The surface that this binder covered on its target, a bacterial DUF433 domain-containing protein, was largely helical and rich in leucine and alanine, with some charged residues and adjoining loops. The binder was a three-helix minibinder of 74 residues.

Target sequence: MVEKLILSNPSVMMGKPVIAGTRITVEHILEKLAAGETVEQILDAHPRLTKDAIRAALDFAAKALKADVVYPVAESA

Starting binder sequence: SNLDDENFTEAEVEAGKRAGRRLFERLAAGLNKGELSRRDERILQMMLYLTARAIKNGNESDYRAFARYVRKIQ

Predicted starting complex, target first:
Amino acid sequence: MVEKLILSNPSVMMGKPVIAGTRITVEHILEKLAAGETVEQILDAHPRLTKDAIRAALDFAAKALKADVVYPVAESA
Amino acid sequence: SNLDDENFTEAEVEAGKRAGRRLFERLAAGLNKGELSRRDERILQMMLYLTARAIKNGNESDYRAFARYVRKIQ
Repeated sequence: MVEKLILSNPSVMMGKPVIAGTRITVEHILEKLAAGETVEQILDAHPRLTKDAIRAALDFAAKALKADVVYPVAESA
Repeated sequence: SNLDDENFTEAEVEAGKRAGRRLFERLAAGLNKGELSRRDERILQMMLYLTARAIKNGNESDYRAFARYVRKIQ
């Protein structure tokens, strides 16, 4: 999958993943959705965002969850 | 063991990861269409909250909270 809508650049938001062409972080989009804001409300408040960008942020979150779900390790780390 | 959580197999870990990802992706697709039930919307909101926290903090307790939540709603 090509994730061209999500970029990590050290000079933008301290390297946090952002929507390409903006300073809006993936984390920020997730927080708004978690708070109950609708996709339409987010797009209306942020004209530079697109429905595809929000979809890309959700896809990034799904991939991060796969990589970051941690179960207790055996006796040695 | 009778009092610990050491009974996780790698198969259980992988199954939990796949189930959580599939659920998240299904609910996220429904959100994008505006077609979630109220219950599914609350589930997704909690998953998004826990995911954002885990990404922000990067600690085991946040990832455990997500994994525990996913297992509770199965």

All structures and binding effects described here were predicted by computation, and none was measured. Each mutant was made from the incumbent, the best design up to that point, and compared with it. Mutations always refer to the binder.

## Mutant 1: K17M

K17M replaced a lysine in binder helix 1 whose contacts were unknown, because the starting design could not be placed reliably on the target. The mutation was predicted to stabilize the complex greatly, and this mutant became the incumbent. M17 packed against target L65, suggesting that an uncharged, flexible side chain suited this nonpolar spot better than lysine.

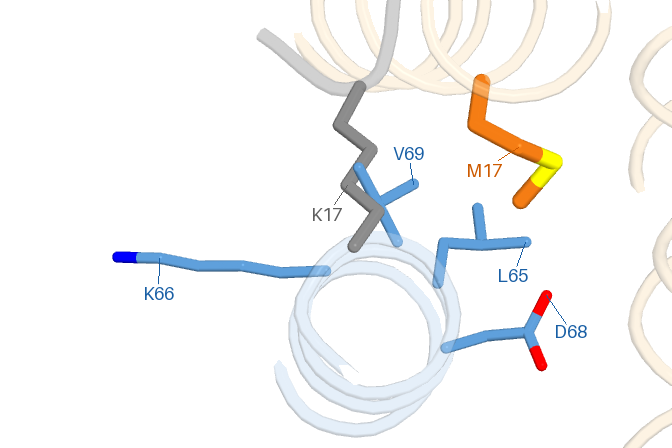
K17M near target L65, K66, D68 and V69, with the old side chain in gray, the new one in orange and target residues in blue. Each close-up shows one of several predicted models, with close polar atoms joined by dashes; some don't hold up in repeat predictions, and the text doesn't count them.

## Mutant 2: L48K

Binder L48, in helix 2, lay against target L30, L33 and A34 and was changed to lysine. The predicted effect was strongly negative, so leucine stayed. No reliable binding mode emerged, probably because burying a charge in this hydrophobic patch would be costly.

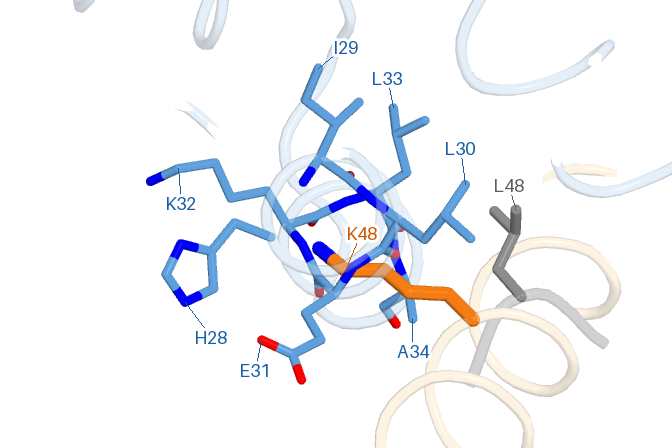
L48K, overlaid on the earlier design's pose, near target L30, L33 and A34.

## Mutant 3: A28G

A28G removed a methyl group in helix 1 that touched target L58. It was predicted to destabilize the complex severely and was dropped. The mutant had no well-defined position on the target; glycine may have both lost the contact and loosened the helix.

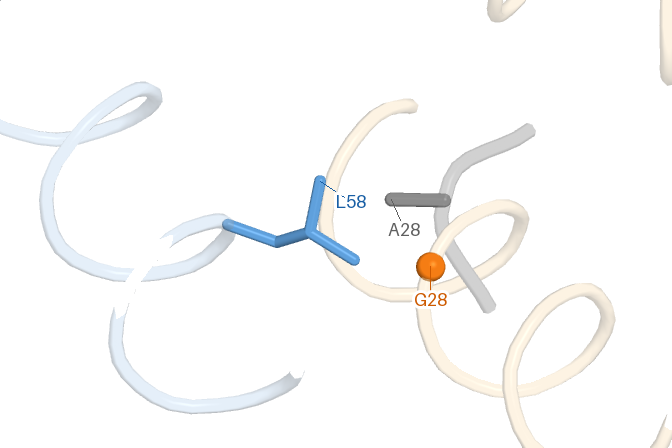
A28G beside target L58.

## Mutant 4: F24V, N32Q and L48M

Three binder residues changed together: F24, which covered target L58, A61, A62 and L65; N32, which grazed target R55 and L58; and L48, which met target L30, L33 and A34. A large negative effect was predicted, and the incumbent stood. The binder could no longer be placed with confidence. Losing the broad phenyl ring was a plausible cause, though the mutations were not separated.

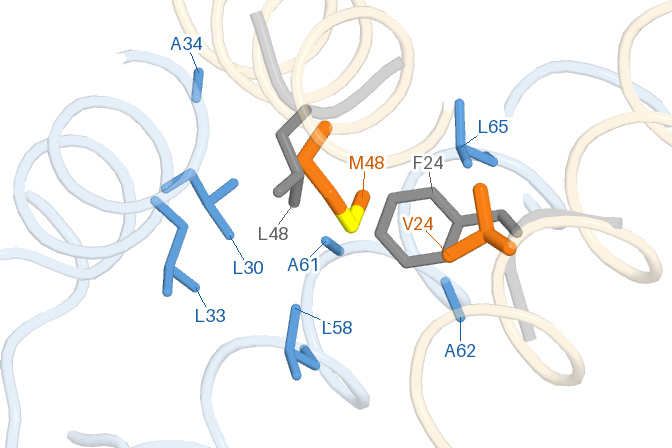
L48M and F24V, overlaid on the earlier design's pose, with target L30, L33, L58 and L65.

## Mutant 5: N32L

N32L replaced the helix 1 asparagine that lightly brushed target R55 and L58. It was predicted to stabilize the complex and was carried forward with K17M. L32 packed against target K51, R55 and L58, and its backbone formed a hydrogen bond to K51. Leucine probably made a better partner for the target leucine and the aliphatic stems of the two basic residues.

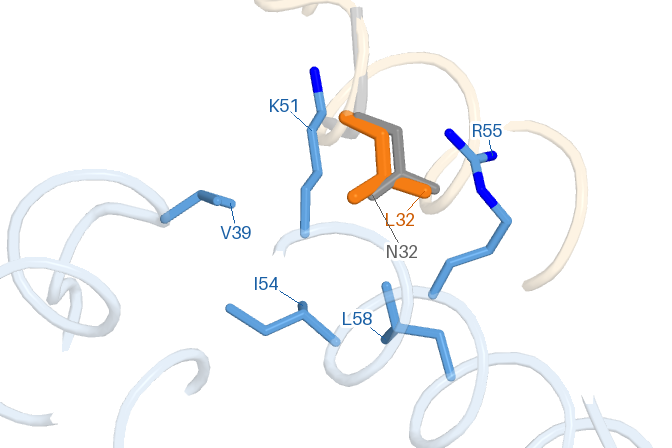
N32L among target V39, K51, I54, R55 and L58.

## Mutant 6: F8L

Binder F8, a loop residue with no persistent target contact, became leucine. Predicted stability was essentially unchanged, and the incumbent was kept. L8 also stayed clear of the target, which likely explained the indifference.

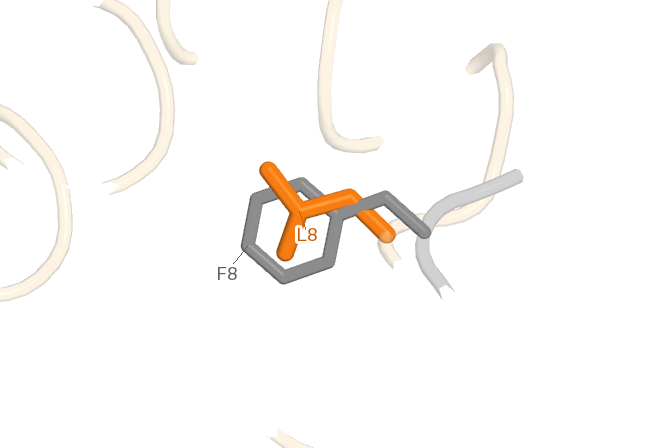
F8L, with no target residue near enough to be drawn.

## Mutant 7: F24M, L32E and I55W

This mutant altered binder F24, over target L58, A61, A62 and L65; binder L32, against target K51, R55 and L58; and binder I55, in helix 2, against target F60, A61 and A64. The set was predicted to destabilize the complex greatly and was discarded. No dependable arrangement was found. The lost ring, the new charge and the bulk of tryptophan could each have contributed.

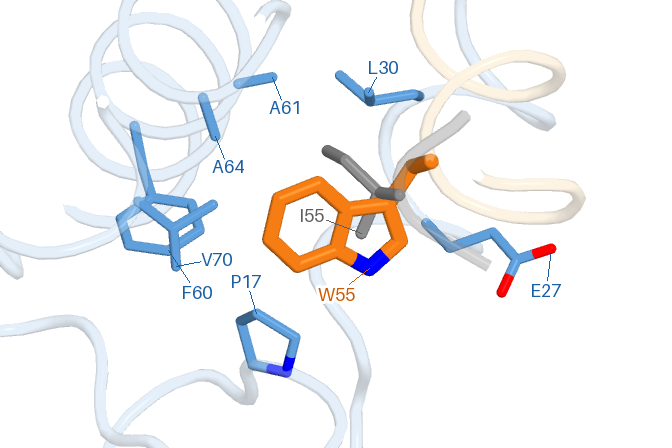
I55W near target L30, F60, A61 and A64.

## Mutant 8: A28L

A28L enlarged the binder alanine facing target L58. The predicted effect was negative, and alanine was retained. L28 still touched target L58 and binder T51 gained target L30, but binder F24 lost target L58 and binder I55 lost target F60. The extra bulk seemed to shift the interface; taken with A28G, this suggested a space sized for alanine.

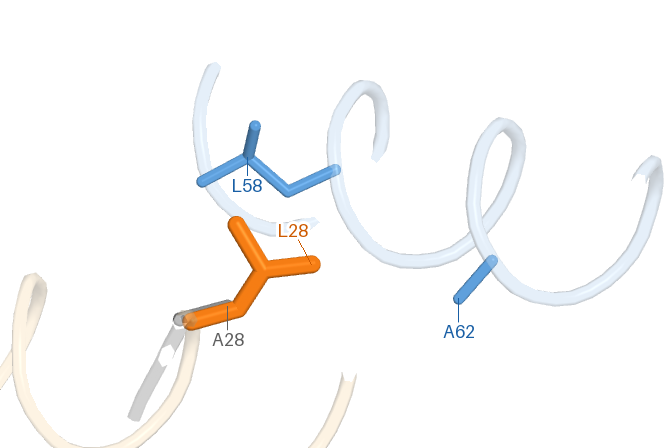
A28L with target L58 and A62.

## Mutant 9: Q45V

Binder Q45, which rested on target A34 from helix 2, became valine. Substantial destabilization was predicted, leaving the incumbent in place. V45 kept that contact and binder T51 gained target L30, so the contacts did not explain the result. A short, β-branched side chain may have been a poor fit for the helix.

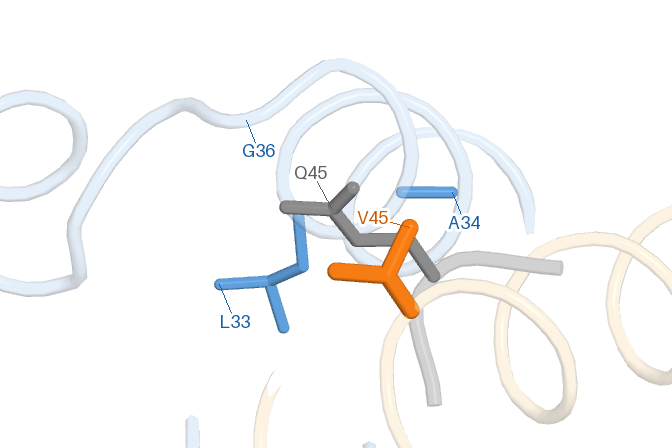
Q45V beside target L33, A34 and G36.

## Mutant 10: M17Q, R21E and L32T

These helix 1 mutations replaced M17, which touched target L65; R21, which touched target A62; and L32, which touched target K51, R55 and L58. Their joint predicted effect was strongly negative, and none was kept. Q17 instead met target V69, E21 met target L65 and K66, and T32 retained only the backbone hydrogen bond to target K51. Binder F24 and I55 lost target L58 and F60, respectively. Making two nonpolar contact residues polar probably mattered, though the charge reversal could have too.

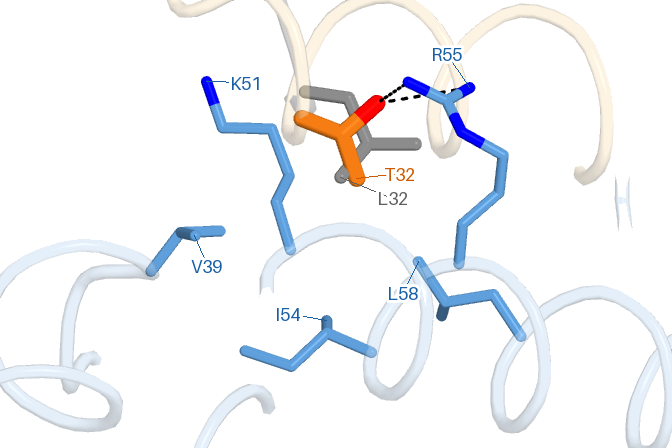
L32T near target K51, R55 and L58.

## Mutant 11: E14I, F24Y and F66Y

Before these mutations, binder E14 (helix 1) skimmed target A67, binder F24 covered target L58, A61, A62 and L65, and binder F66 (helix 3) touched target L65. The combination was predicted to destabilize the complex and was set aside. I14 packed against target A67 and Y71, nearby binder residues gained contacts there, and Y66 kept target L65. Y24 hydrogen-bonded to the backbone of target L58 but lost target A61 and L65, while binder E25 and I55 lost target A62 and F60, respectively. Poorer central packing may have outweighed the peripheral gains.

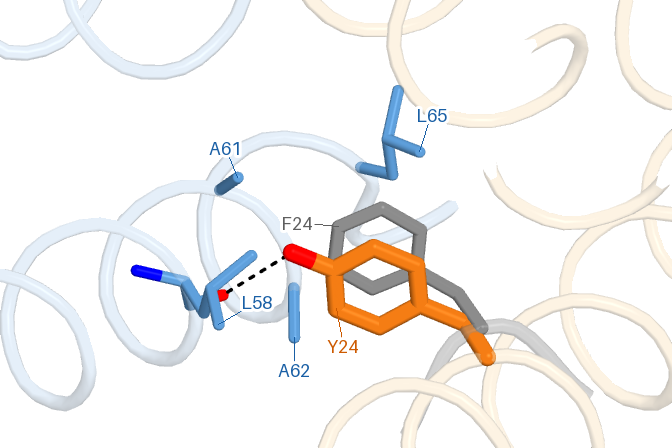
F24Y with target L58, A61, A62 and L65.

## Mutant 12: L48Y

L48Y put an aromatic ring where leucine had met target L30, L33 and A34. The predicted effect was large and negative, so the incumbent remained. Y48 kept those partners and reached target L58. Binder T51 and A52 gained target L30 and E27, respectively, but binder I55 lost target F60. Despite the added contacts, tyrosine was probably too large for helix 2 to sit as before.

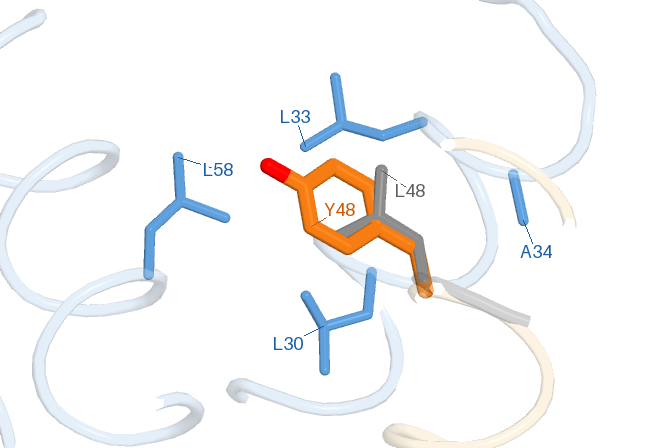
L48Y among target L30, L33, A34 and L58.

## Mutant 13: Y63F

Y63F removed the hydroxyl from a helix 3 tyrosine in marginal contact with target A64. The prediction was neutral, and the mutation was not adopted. F63 packed against target L65, V69 and V70, but these contacts apparently added little.

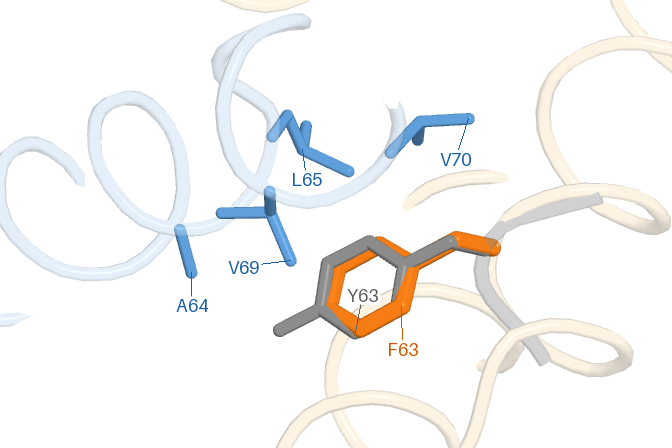
Y63F near target A64, L65, V69 and V70.

## Mutant 14: I55M

Methionine replaced binder I55, which sat against target F60, A61 and A64. No appreciable change in stability was predicted, and isoleucine stayed. M55 kept target F60 and A61 and traded A64 for V26, while binder T51 gained target L30. A flexible hydrophobic residue of similar size seemed to serve equally well.

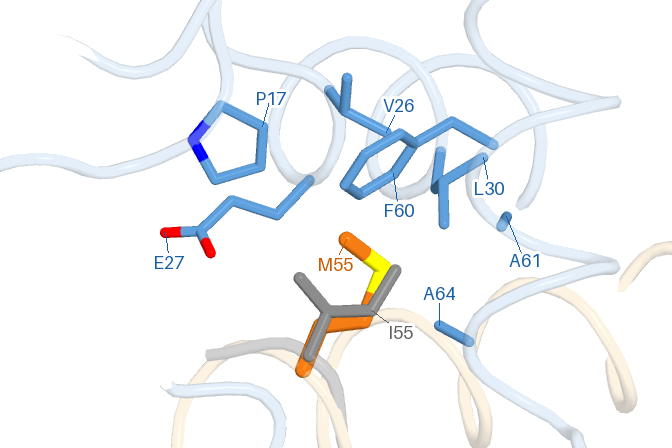
I55M with target V26, F60, A61 and A64.

## Mutant 15: K56R

Binder K56, in helix 2, lay against target E27 and was changed to arginine. The predicted effect was negligible, and the incumbent held. R56 kept that contact and added a salt bridge to target E31. Such pairs often gain little at a surface, where water competes for both charges, and that may have applied here.

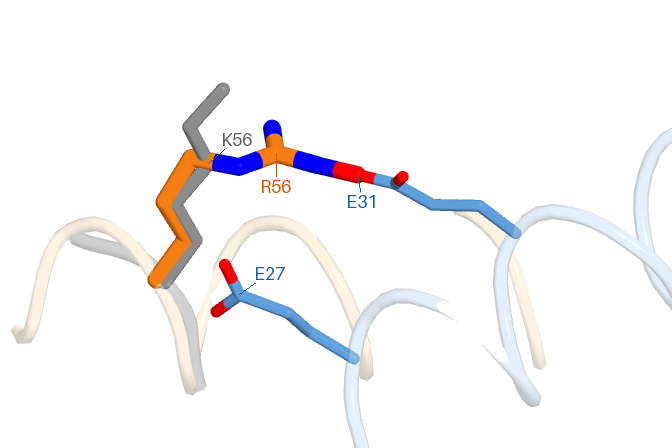
K56R beside target E27 and E31.

## Mutant 16: F24N

F24N placed a small polar residue where the ring had spanned target L58, A61, A62 and L65. It was predicted to destabilize the complex and was rejected. N24 made only a hydrogen bond to the backbone of target L58. Binder L48 and Y63 gained target L58 and L65, respectively, but binder I55 lost target A61, and binder E25 approached the like-charged target D59. The hydrogen bond apparently could not replace broad nonpolar coverage.

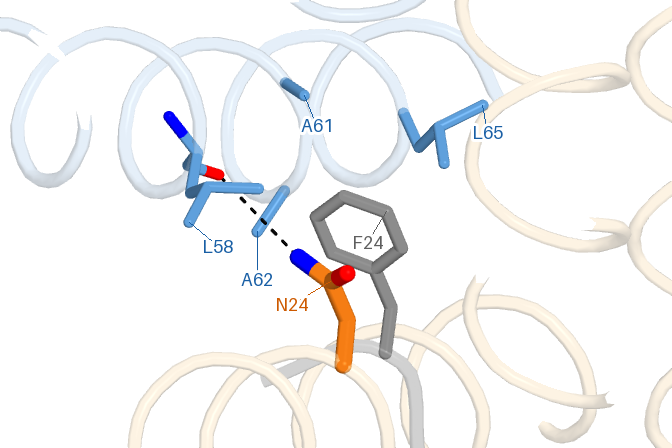
F24N near target L58, A61, A62 and L65.

## Mutant 17: R21H, E25R and F66V

This mutant changed binder R21 and E25, both touching target A62, and binder F66, touching target L65. Predicted stability stayed about level, so none of the mutations was carried forward. H21 met target A62 and K66, R25 kept target A62 and formed a salt bridge with target D59, and V66 still reached target L65. Binder A52 and Y63 packed against target E27 and A64, respectively. The positions seemed tolerant, although opposing effects could have cancelled.

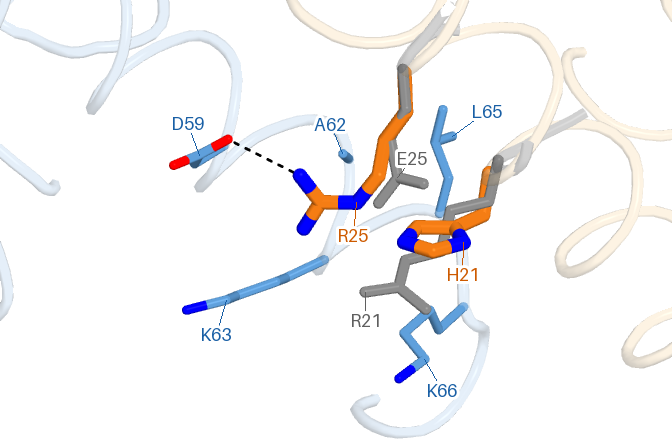
R21H and E25R with target D59, A62 and K66.

## Mutant 18: F8L, E14R and A54I

Of the binder residues changed here, E14 grazed target A67, while F8 in the loop and A54 in helix 2 had no lasting target contact. The predicted effect was positive, and all three mutations entered the incumbent. R14 packed against target A67, binder I54 brushed target A64 and L65, and L8 remained apart. Binder M17 and R18 also gained target A67, and binder R21 gained target L65, suggesting a closer fit of helix 1. Since F8L alone had been neutral, the gain probably came from E14R, A54I or both.

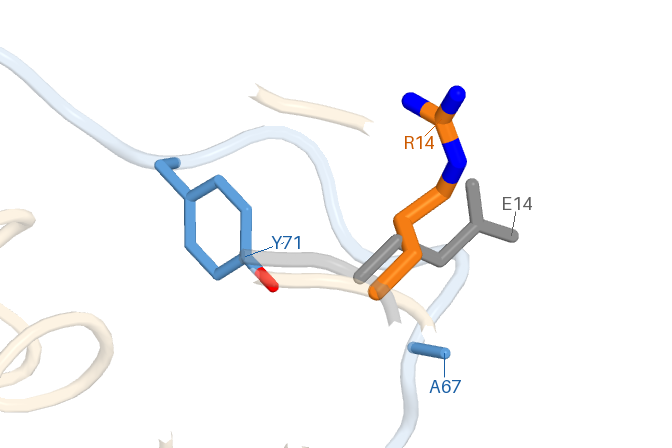
E14R beside target A67 and Y71.

## Mutant 19: Q45M

Q45M replaced the binder glutamine resting on target A34. It was predicted neither to stabilize nor to destabilize the complex appreciably, and glutamine was kept. M45 made the same contact. Set against Q45V, this suggested that a long, helix-friendly side chain mattered more here than polarity.

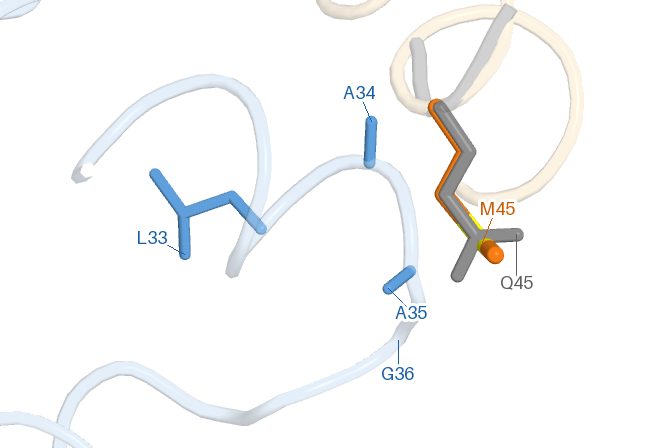
Q45M near target L33, A34, A35 and G36.

## The final design and the target's preferences

Mutant 18 was the best design overall. It carried F8L, E14R, K17M, N32L and A54I, had a confidently modelled interface, and was predicted to form a far more stable complex than the starting design.

Final binder sequence: SNLDDENLTEAEVRAGMRAGRRLFERLAAGLLKGELSRRDERILQMMLYLTARIIKNGNESDYRAFARYVRKIQ

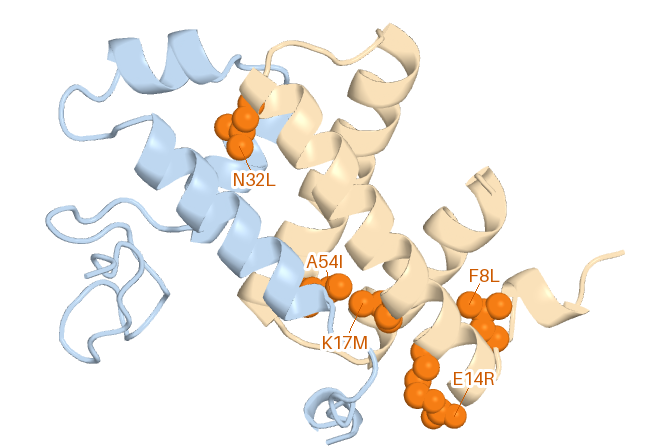
The whole final complex, with the target in pale blue, the binder in pale orange and side chains that differ from the start as orange spheres.

The predictions favored nonpolar side chains of well-matched size along binder helices 1 and 2. On helix 1, these were methionine at 17 against target L65, phenylalanine at 24 across target L58, A61, A62 and L65, alanine at 28 against target L58, and leucine at 32 against target K51, R55 and L58. On helix 2, they were leucine at 48 on target L30, L33 and A34, and isoleucine or methionine at 55 on target F60 and A61. Binder position 45 accepted glutamine or methionine, and arginine at 14 and isoleucine at 54 were supported only in combination.

The predictions disfavored lysine at binder positions 17 and 48, a small polar residue at 24, glycine or leucine at 28, valine at 45 and a bulky aromatic at 48. Mutants that added salt bridges or helix 3 contacts brought no predicted gain, so the computed results favored preserving a close fit over the target's leucine and alanine surface above adding contacts around it.